The starting design is a helical minibinder of 92 residues that lies across the strands and neighbouring loops of its target, immunity protein 53 of a polymorphic toxin system from Actinomycetes (possibly one domain of it). Every structure and binding effect described here is computed, not measured.

Target sequence: MMDRVIDLDRAAAEIVARAAVWTEVGLGVSPVTWRDGRTAWPYRLENDRALITDPDSLGLRVHGPDGEAELVLVLYRGGWADLDLLIADEIVVEVATVETPDAFGAFLDAVMTRFLGAPSESGTITP

Starting binder: MIIKYLKERIEKTKDKDTKEGYEELLEVAEEIPEKLLEELEELIGGFILREISGIDEEGYNEALSLLEALASGEMSAEEVRERVEEIRRRSR

In silico complex, binder last:
Amino acid sequence: MMDRVIDLDRAAAEIVARAAVWTEVGLGVSPVTWRDGRTAWPYRLENDRALITDPDSLGLRVHGPDGEAELVLVLYRGGWADLDLLIADEIVVEVATVETPDAFGAFLDAVMTRFLGAPSESGTITP
Amino acid sequence: MIIKYLKERIEKTKDKDTKEGYEELLEVAEEIPEKLLEELEELIGGFILREISGIDEEGYNEALSLLEALASGEMSAEEVRERVEEIRRRSR
Repeated sequence: MMDRVIDLDRAAAEIVARAAVWTEVGLGVSPVTWRDGRTAWPYRLENDRALITDPDSLGLRVHGPDGEAELVLVLYRGGWADLDLLIADEIVVEVATVETPDAFGAFLDAVMTRFLGAPSESGTITP
Repeated sequence: MIIKYLKERIEKTKDKDTKEGYEELLEVAEEIPEKLLEELEELIGGFILREISGIDEEGYNEALSLLEALASGEMSAEEVRERVEEIRRRSR
């Protein structure tokens, strides 16, 4: 029933393009998950895209360097994303409109900036 | 934090199946004595929220089973914590 607004395979490429940088700065990036719109709830998510006939969402899970923070994002082909940010034992629950792969890339960059936080601004000693 | 999260995701998600699945989790969670639910949250913090935030059949069924065991008194909060940590070590 979900409209086909965003090409999820192209959206996944936006993740692939960024994953190495995220890993290099110490984030734990889990494999992308796929939901098949042809299966019934509760869905079995797959990491192997070849097992998915008709994807209707993709998922991204990222862990902070110390394992205390977590980001969970699900992008639906209907052009919206569910975002959960667990930081400092607080959870932020958001929904965003994301209708193109380019918009998804920009969304990923914005979310990751929030997840990583601002650098320390003191300037004398930096841990 | 479990109840607040479930209510907020249910309200905000546009995915019908996620909404209905989380509504089932919320029904069970609301049957748990508040004191016991708070004890669970103190023991595992955000971990159970992380397990239930994915829309994976295995994760959903595990979360539902743990909440039902807690609600029925079949498991204590500490036993649930140990089970969650075991799942976490296995799943990454």

The binder's first helix sets Y5 and R9 against target D82, D84, I91 and V93. Binder D15 pairs with target R35, while the second and fifth helices meet target W41 and Y43. Each variant is compared with the reference, the best design so far. Replaced residues always belong to the binder, and the partners they touch to the target.

Does T13R+D17I+Y60M impair predicted binding? T13 hydrogen-bonds to target D82, D17 rests on W41 and Y43 and hydrogen-bonds to the latter, and Y60 lies against W41 and P42. Yes, severely. The model cannot place this variant reliably, so no single replacement can be blamed.

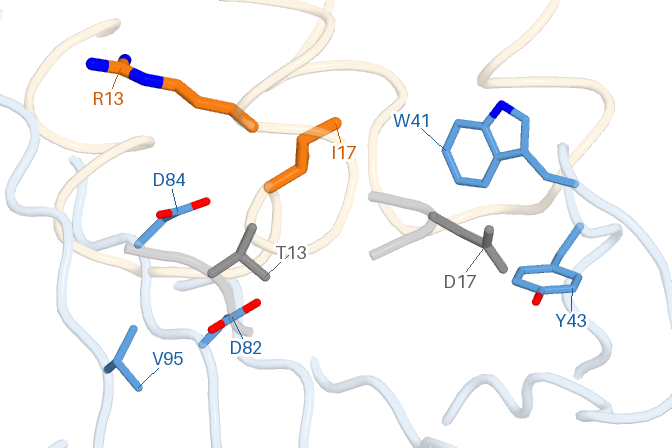
T13R and D17I, overlaid on the earlier pose near target W41, Y43 and D82, with old side chains gray, new ones orange and target residues blue. Here and below, any dashes link polar atoms that lie close in one sampled model; some don't hold up in repeat predictions, and the text doesn't count them.

Does T18N+G54A make a weaker binder in the model? T18 hydrogen-bonds to target Y76, and G54 grazes R61. No, a stronger one. N18 keeps the hydrogen bond and A54 brushes L45, V72 and V74, while binder I48 and L49 gain packing on target I91 and V72. Better seating may explain the gain. This variant becomes the reference.

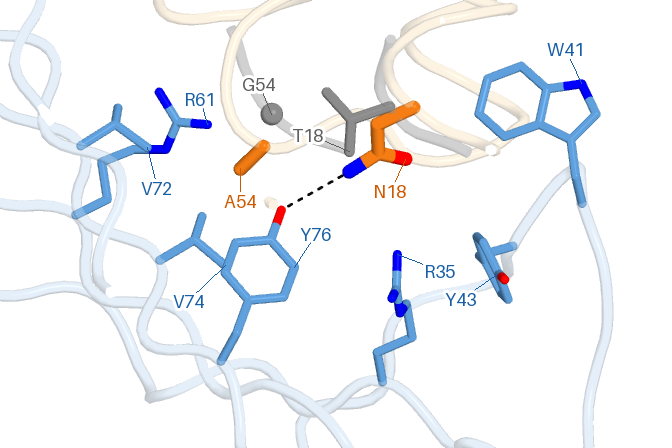
T18N and G54A with target R61, V72, V74 and Y76.

True or false: Y5W+L49A is predicted to bind less tightly than the reference. Y5 hydrogen-bonds to target D84 and covers I91 and V93; L49 touches R61, E70, V72, L86 and I91. True. W5 keeps the tyrosine's contacts, but A49 only skims I91, probably leaving a hydrophobic patch underfilled.

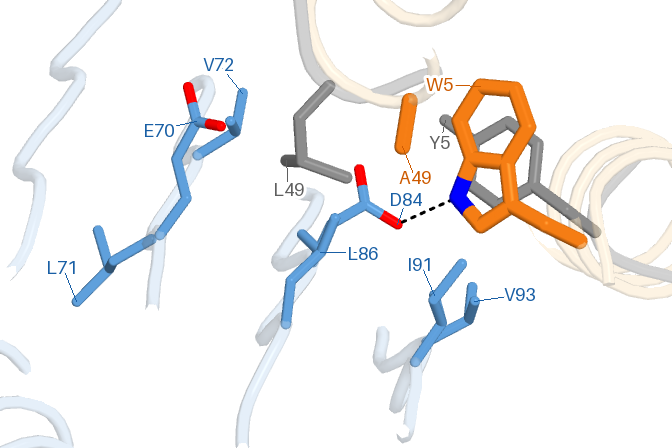
L49A and Y5W with target V72, D84, L86, I91 and V93.

What is the predicted effect of I55Q+Y60F on binding? Both original residues lean on target W41. Negative. F60 stays there, but Q55 turns to V74 and hydrogen-bonds to Y76 and D82. Those bonds may not repay the loss of nonpolar cover on the tryptophan.

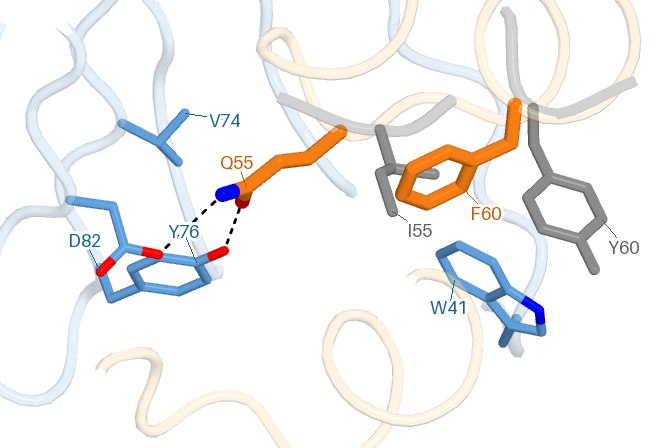
I55Q and Y60F with target W41, V74, Y76 and D82.

Does E8G+A54S leave predicted binding intact? E8 rests on target V93, and A54 lightly meets L45, V72 and V74. No, it impairs it. S54 remains marginal, while G8 gives up V93 and may also loosen the first helix, as glycine often does.

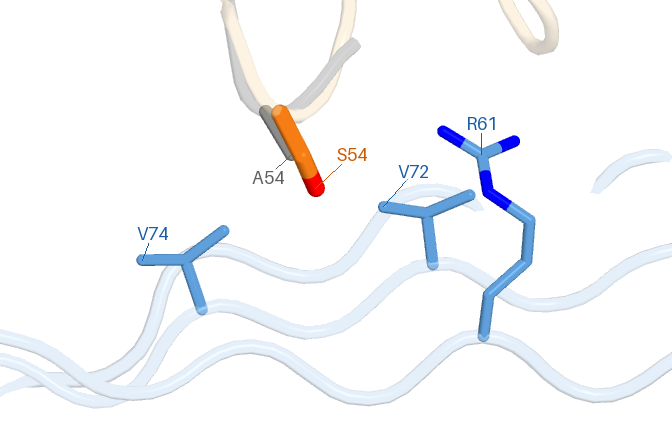
A54S with target R61, V72 and V74.

What happens to predicted affinity with K12A+D15A+E42M? K12 hydrogen-bonds to the backbone of target V93, D15 forms a salt bridge with R35 and touches Y76, and E42 grazes D89. It falls sharply. M42 settles against D89 and A15 keeps Y76, but the hydrogen bond and salt bridge both vanish, a likely cost.

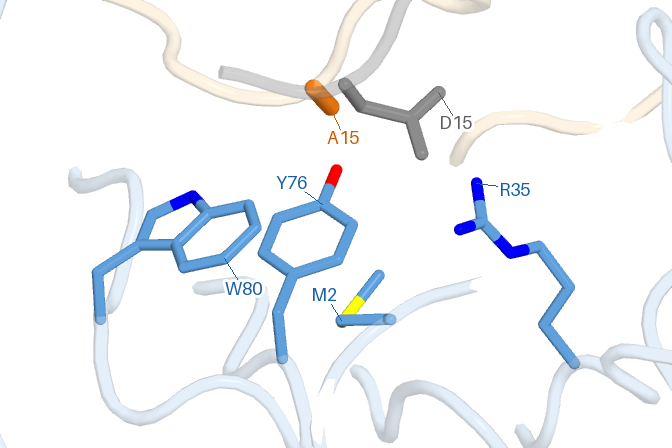
D15A with target R35 and Y76.

Does M1K+E42D+R50Q impair modelled binding? M1 lies on target I91, E42 skims D89, and R50 just reaches R61, H63 and E70. Yes, it does. K1 hydrogen-bonds to the D89 backbone, Q50 makes a backbone hydrogen bond with R61, and D42 has no lasting partner. Losing methionine's packing on I91 may contribute.

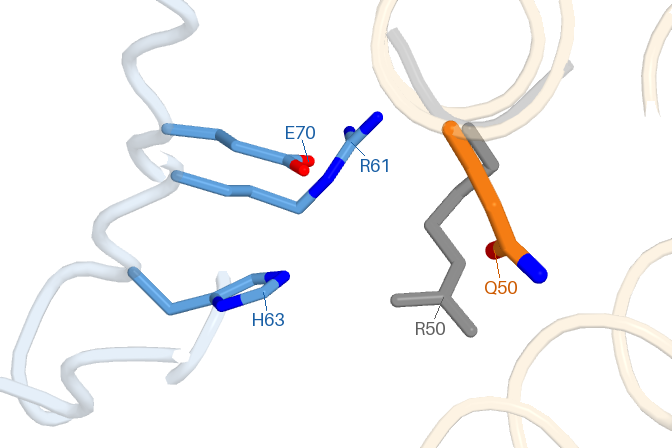
R50Q with target R61, H63 and E70.

Is Y5Q+G45R expected to be a weaker binder? Y5 spans target D84, I91 and V93, whereas G45 hardly meets L86 and I91. Yes, much weaker. R45 gains packing on L86 and a salt bridge with D89, but Q5 retains only I91. Glutamine seems a poor substitute for a ring that offers both a broad face and a hydrogen bond.

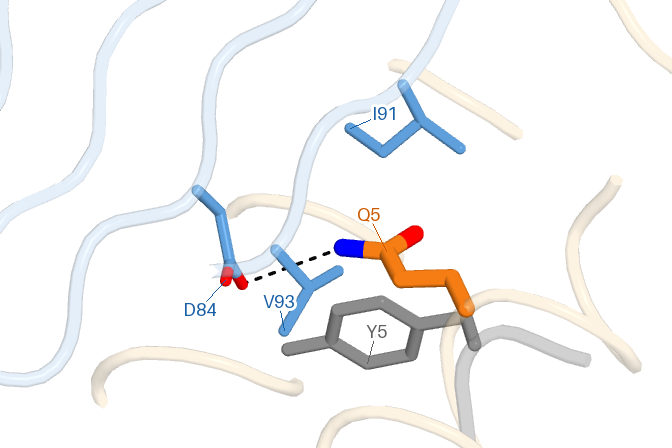
Y5Q with target D84, I91 and V93.

True or false: R9H+G46M+S53F binds less tightly in the model. R9 forms salt bridges with target D82 and D84, G46 grazes L86, and S53 touches V72 and hydrogen-bonds to D84. True, by a wide margin. M46 reaches L86, but F53 finds no stable contact. H9 touches V93 and hydrogen-bonds to D84, yet, being shorter and mostly neutral, probably cannot satisfy the acidic pair.

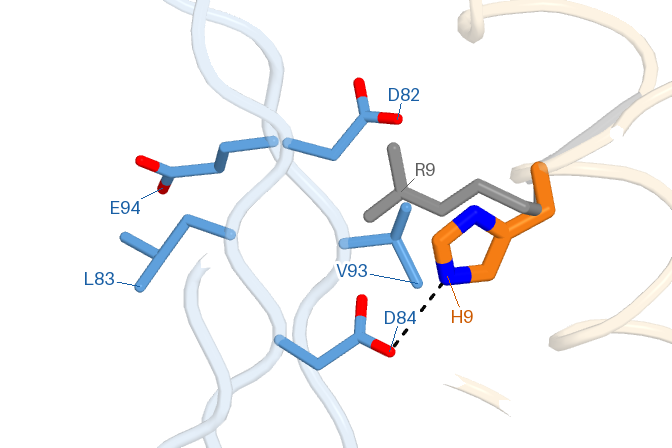
R9H with target D82, D84 and V93.

How does G46D+I55M affect predicted binding? G46 is at the edge of target L86, and I55 lies on W41. Positively. M55 stays on W41, and binder D56 gains a hydrogen bond to the target's L45 backbone. D46 sits near the like-charged E70, so the flexible, nonpolar methionine is the easier explanation, though an unproven one. This becomes the reference.

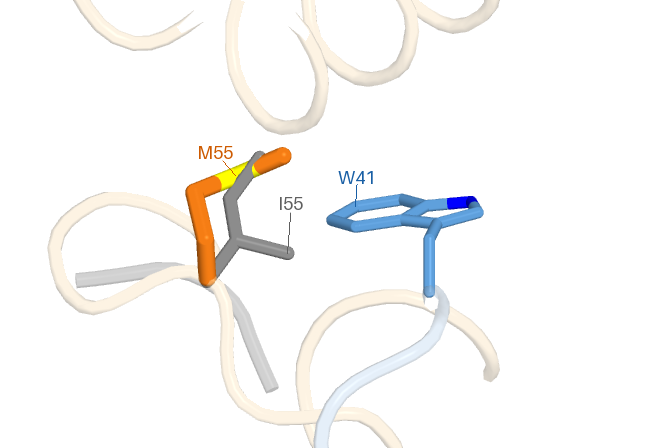
I55M with target W41.

Does modelled binding survive E8Q+D56V intact? E8 touches target V93, and binder D56 rests on L45 and hydrogen-bonds to its backbone. No, it is badly impaired. Q8 keeps V93, but V56 loses hold of the target. Valine's side chain cannot hydrogen-bond, which may account for the drop.

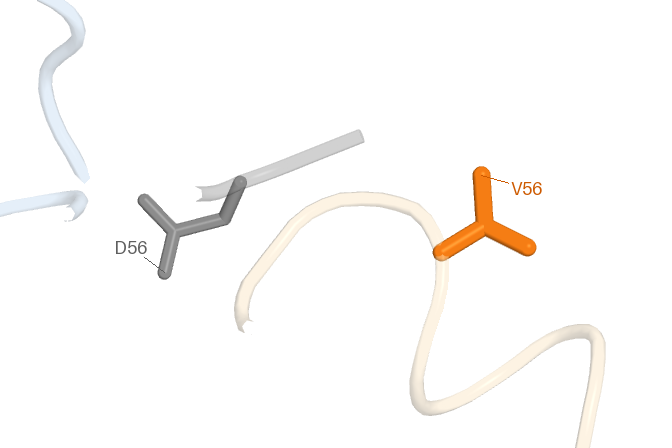
D56V, with the old binder overlaid on the new pose and no target residue near enough to draw.

What happens to computed affinity when S53M+A54G+E62H is introduced? S53 meets target V72 and D84, A54 brushes L45, R61 and V72, and E62 has no regular partner. It holds about steady. M53 spreads over E70, V72, D84 and L86, while G54 and H62 add little. The loss of serine's hydrogen bond and of binder I48's packing may offset this. The reference stays.

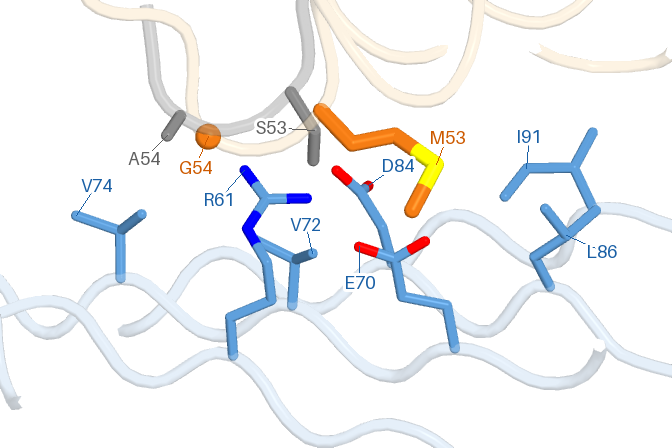
S53M and A54G with target R61, E70, V72, D84 and L86.

Does L36M+L37I+R50E impair predicted binding? Neither leucine engages the target, and R50 skims R61, H63 and E70. No, binding is left much as it was. M36 and I37 stay clear. E50 forms a salt bridge with R61 and a hydrogen bond with H63, but repulsion from E70 may cancel them. Nothing is carried forward.

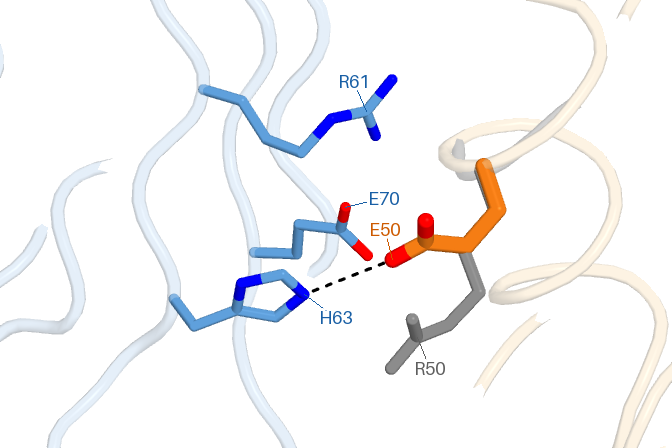
R50E with target R61, H63 and E70.

Does M1W+D15F+E57I make the binder weaker in the model? M1 touches target I91, D15 pairs with R35, and E57 rests on P42 and shares a backbone hydrogen bond with Y43. Yes, far weaker. W1 keeps I91, I57 adds packing on Y43 and R44, and F15 touches M2, R35, Y43 and Y76. The extra packing apparently cannot make up for the salt bridge and for binder T13's lost bond to target D82.

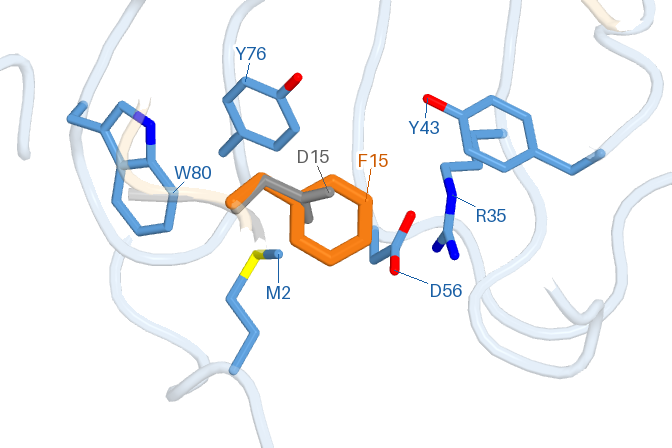
D15F with target M2, R35, Y43 and Y76.

True or false: M1Q+D15M+Y60D is predicted to bind less tightly. The original residues contact target I91, R35 and Y76, and W41, respectively. True, far less. No dependable pose emerges. Every variant lacking D15 fares badly, suggesting its charge matters, though each carries other replacements too.

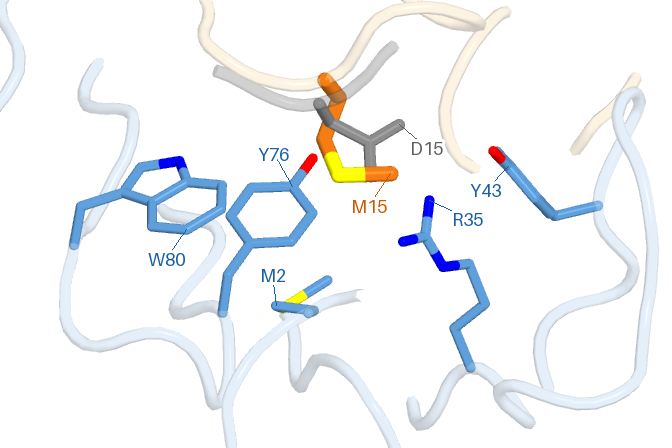
D15M with target R35, Y43 and Y76.

What, is the computed effect of D17K+S53M+A54G on binding? D17 lies on target W41 and Y43, S53 meets V72 and D84, and A54 grazes L45, R61 and V72. Positive. Despite the nearby positive R35, K17 hydrogen-bonds to the G37 and T39 backbones and forms a salt bridge with the target's D56. M53 again spreads from E70 to L86. Since S53M+A54G was neutral alongside E62H, the long lysine is the likeliest source of the gain. This becomes the reference.

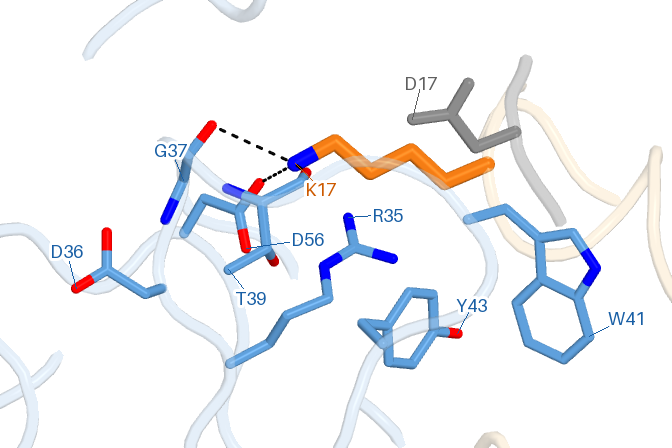
D17K with target R35, G37, T39, Y43 and D56.

Does Y5W+G21A leave predicted binding intact? Y5 contacts target D84, I91 and V93, and G21 just brushes W41. No, it greatly impairs it. W5 keeps those partners and A21 presses on W41, but binder E20 loses W41 and binder D56 loses its bond to L45. Crowding is possible, though the contacts do not settle the cause.

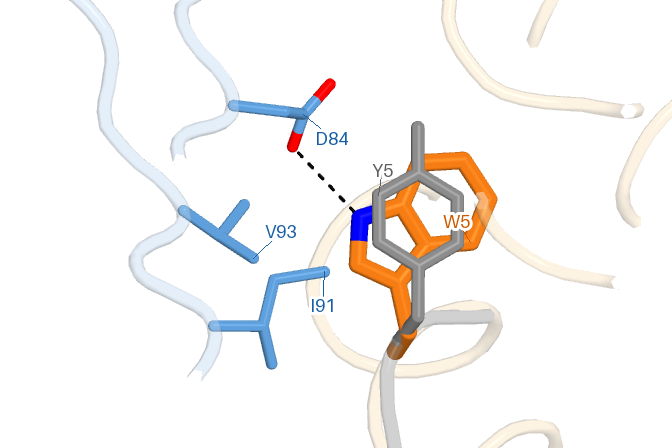
Y5W with target D84, I91 and V93.

The best design overall is therefore the D17K+S53M+A54G variant. It differs from the start by D17K+T18N+G46D+S53M+I55M, with position 54 back to glycine, and is predicted to bind far better, through a confidently modelled interface.

Final binder: MIIKYLKERIEKTKDKKNKEGYEELLEVAEEIPEKLLEELEELIGDFILREIMGMDEEGYNEALSLLEALASGEMSAEEVRERVEEIRRRSR

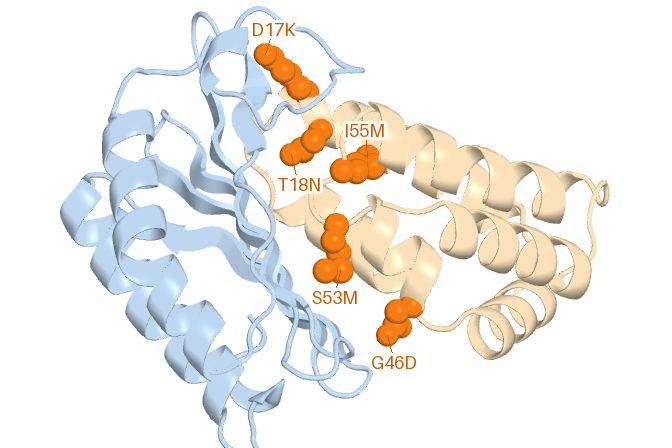
The final complex, with the target pale blue, the binder pale orange and side chains that differ from the start as orange spheres.

What does this target want from a binder? Most replacements come in groups, so the lessons are inferences. The predictions favor tyrosine at binder position 5 and arginine at 9 against the target's acidic D82 and D84 and hydrophobic I91 and V93, supported by E8 and K12. They favor aspartate at 15 for target R35, lysine at 17 for the G37 to T39 loop and target D56, and a hydrogen-bonding residue at 18 for Y76. Nonpolar bulk suits 49 and is accommodated as methionine at 53, over target V72 and L86. Target W41 is best covered by methionine at 55 and tyrosine at 60, with binder D56 holding the neighbouring L45 backbone.

The predictions discourage trading these charged anchors for hydrophobic groups, shrinking 49, making 55 polar, or putting tryptophan at 5. A new contact elsewhere seldom appears to repay the loss of an anchor.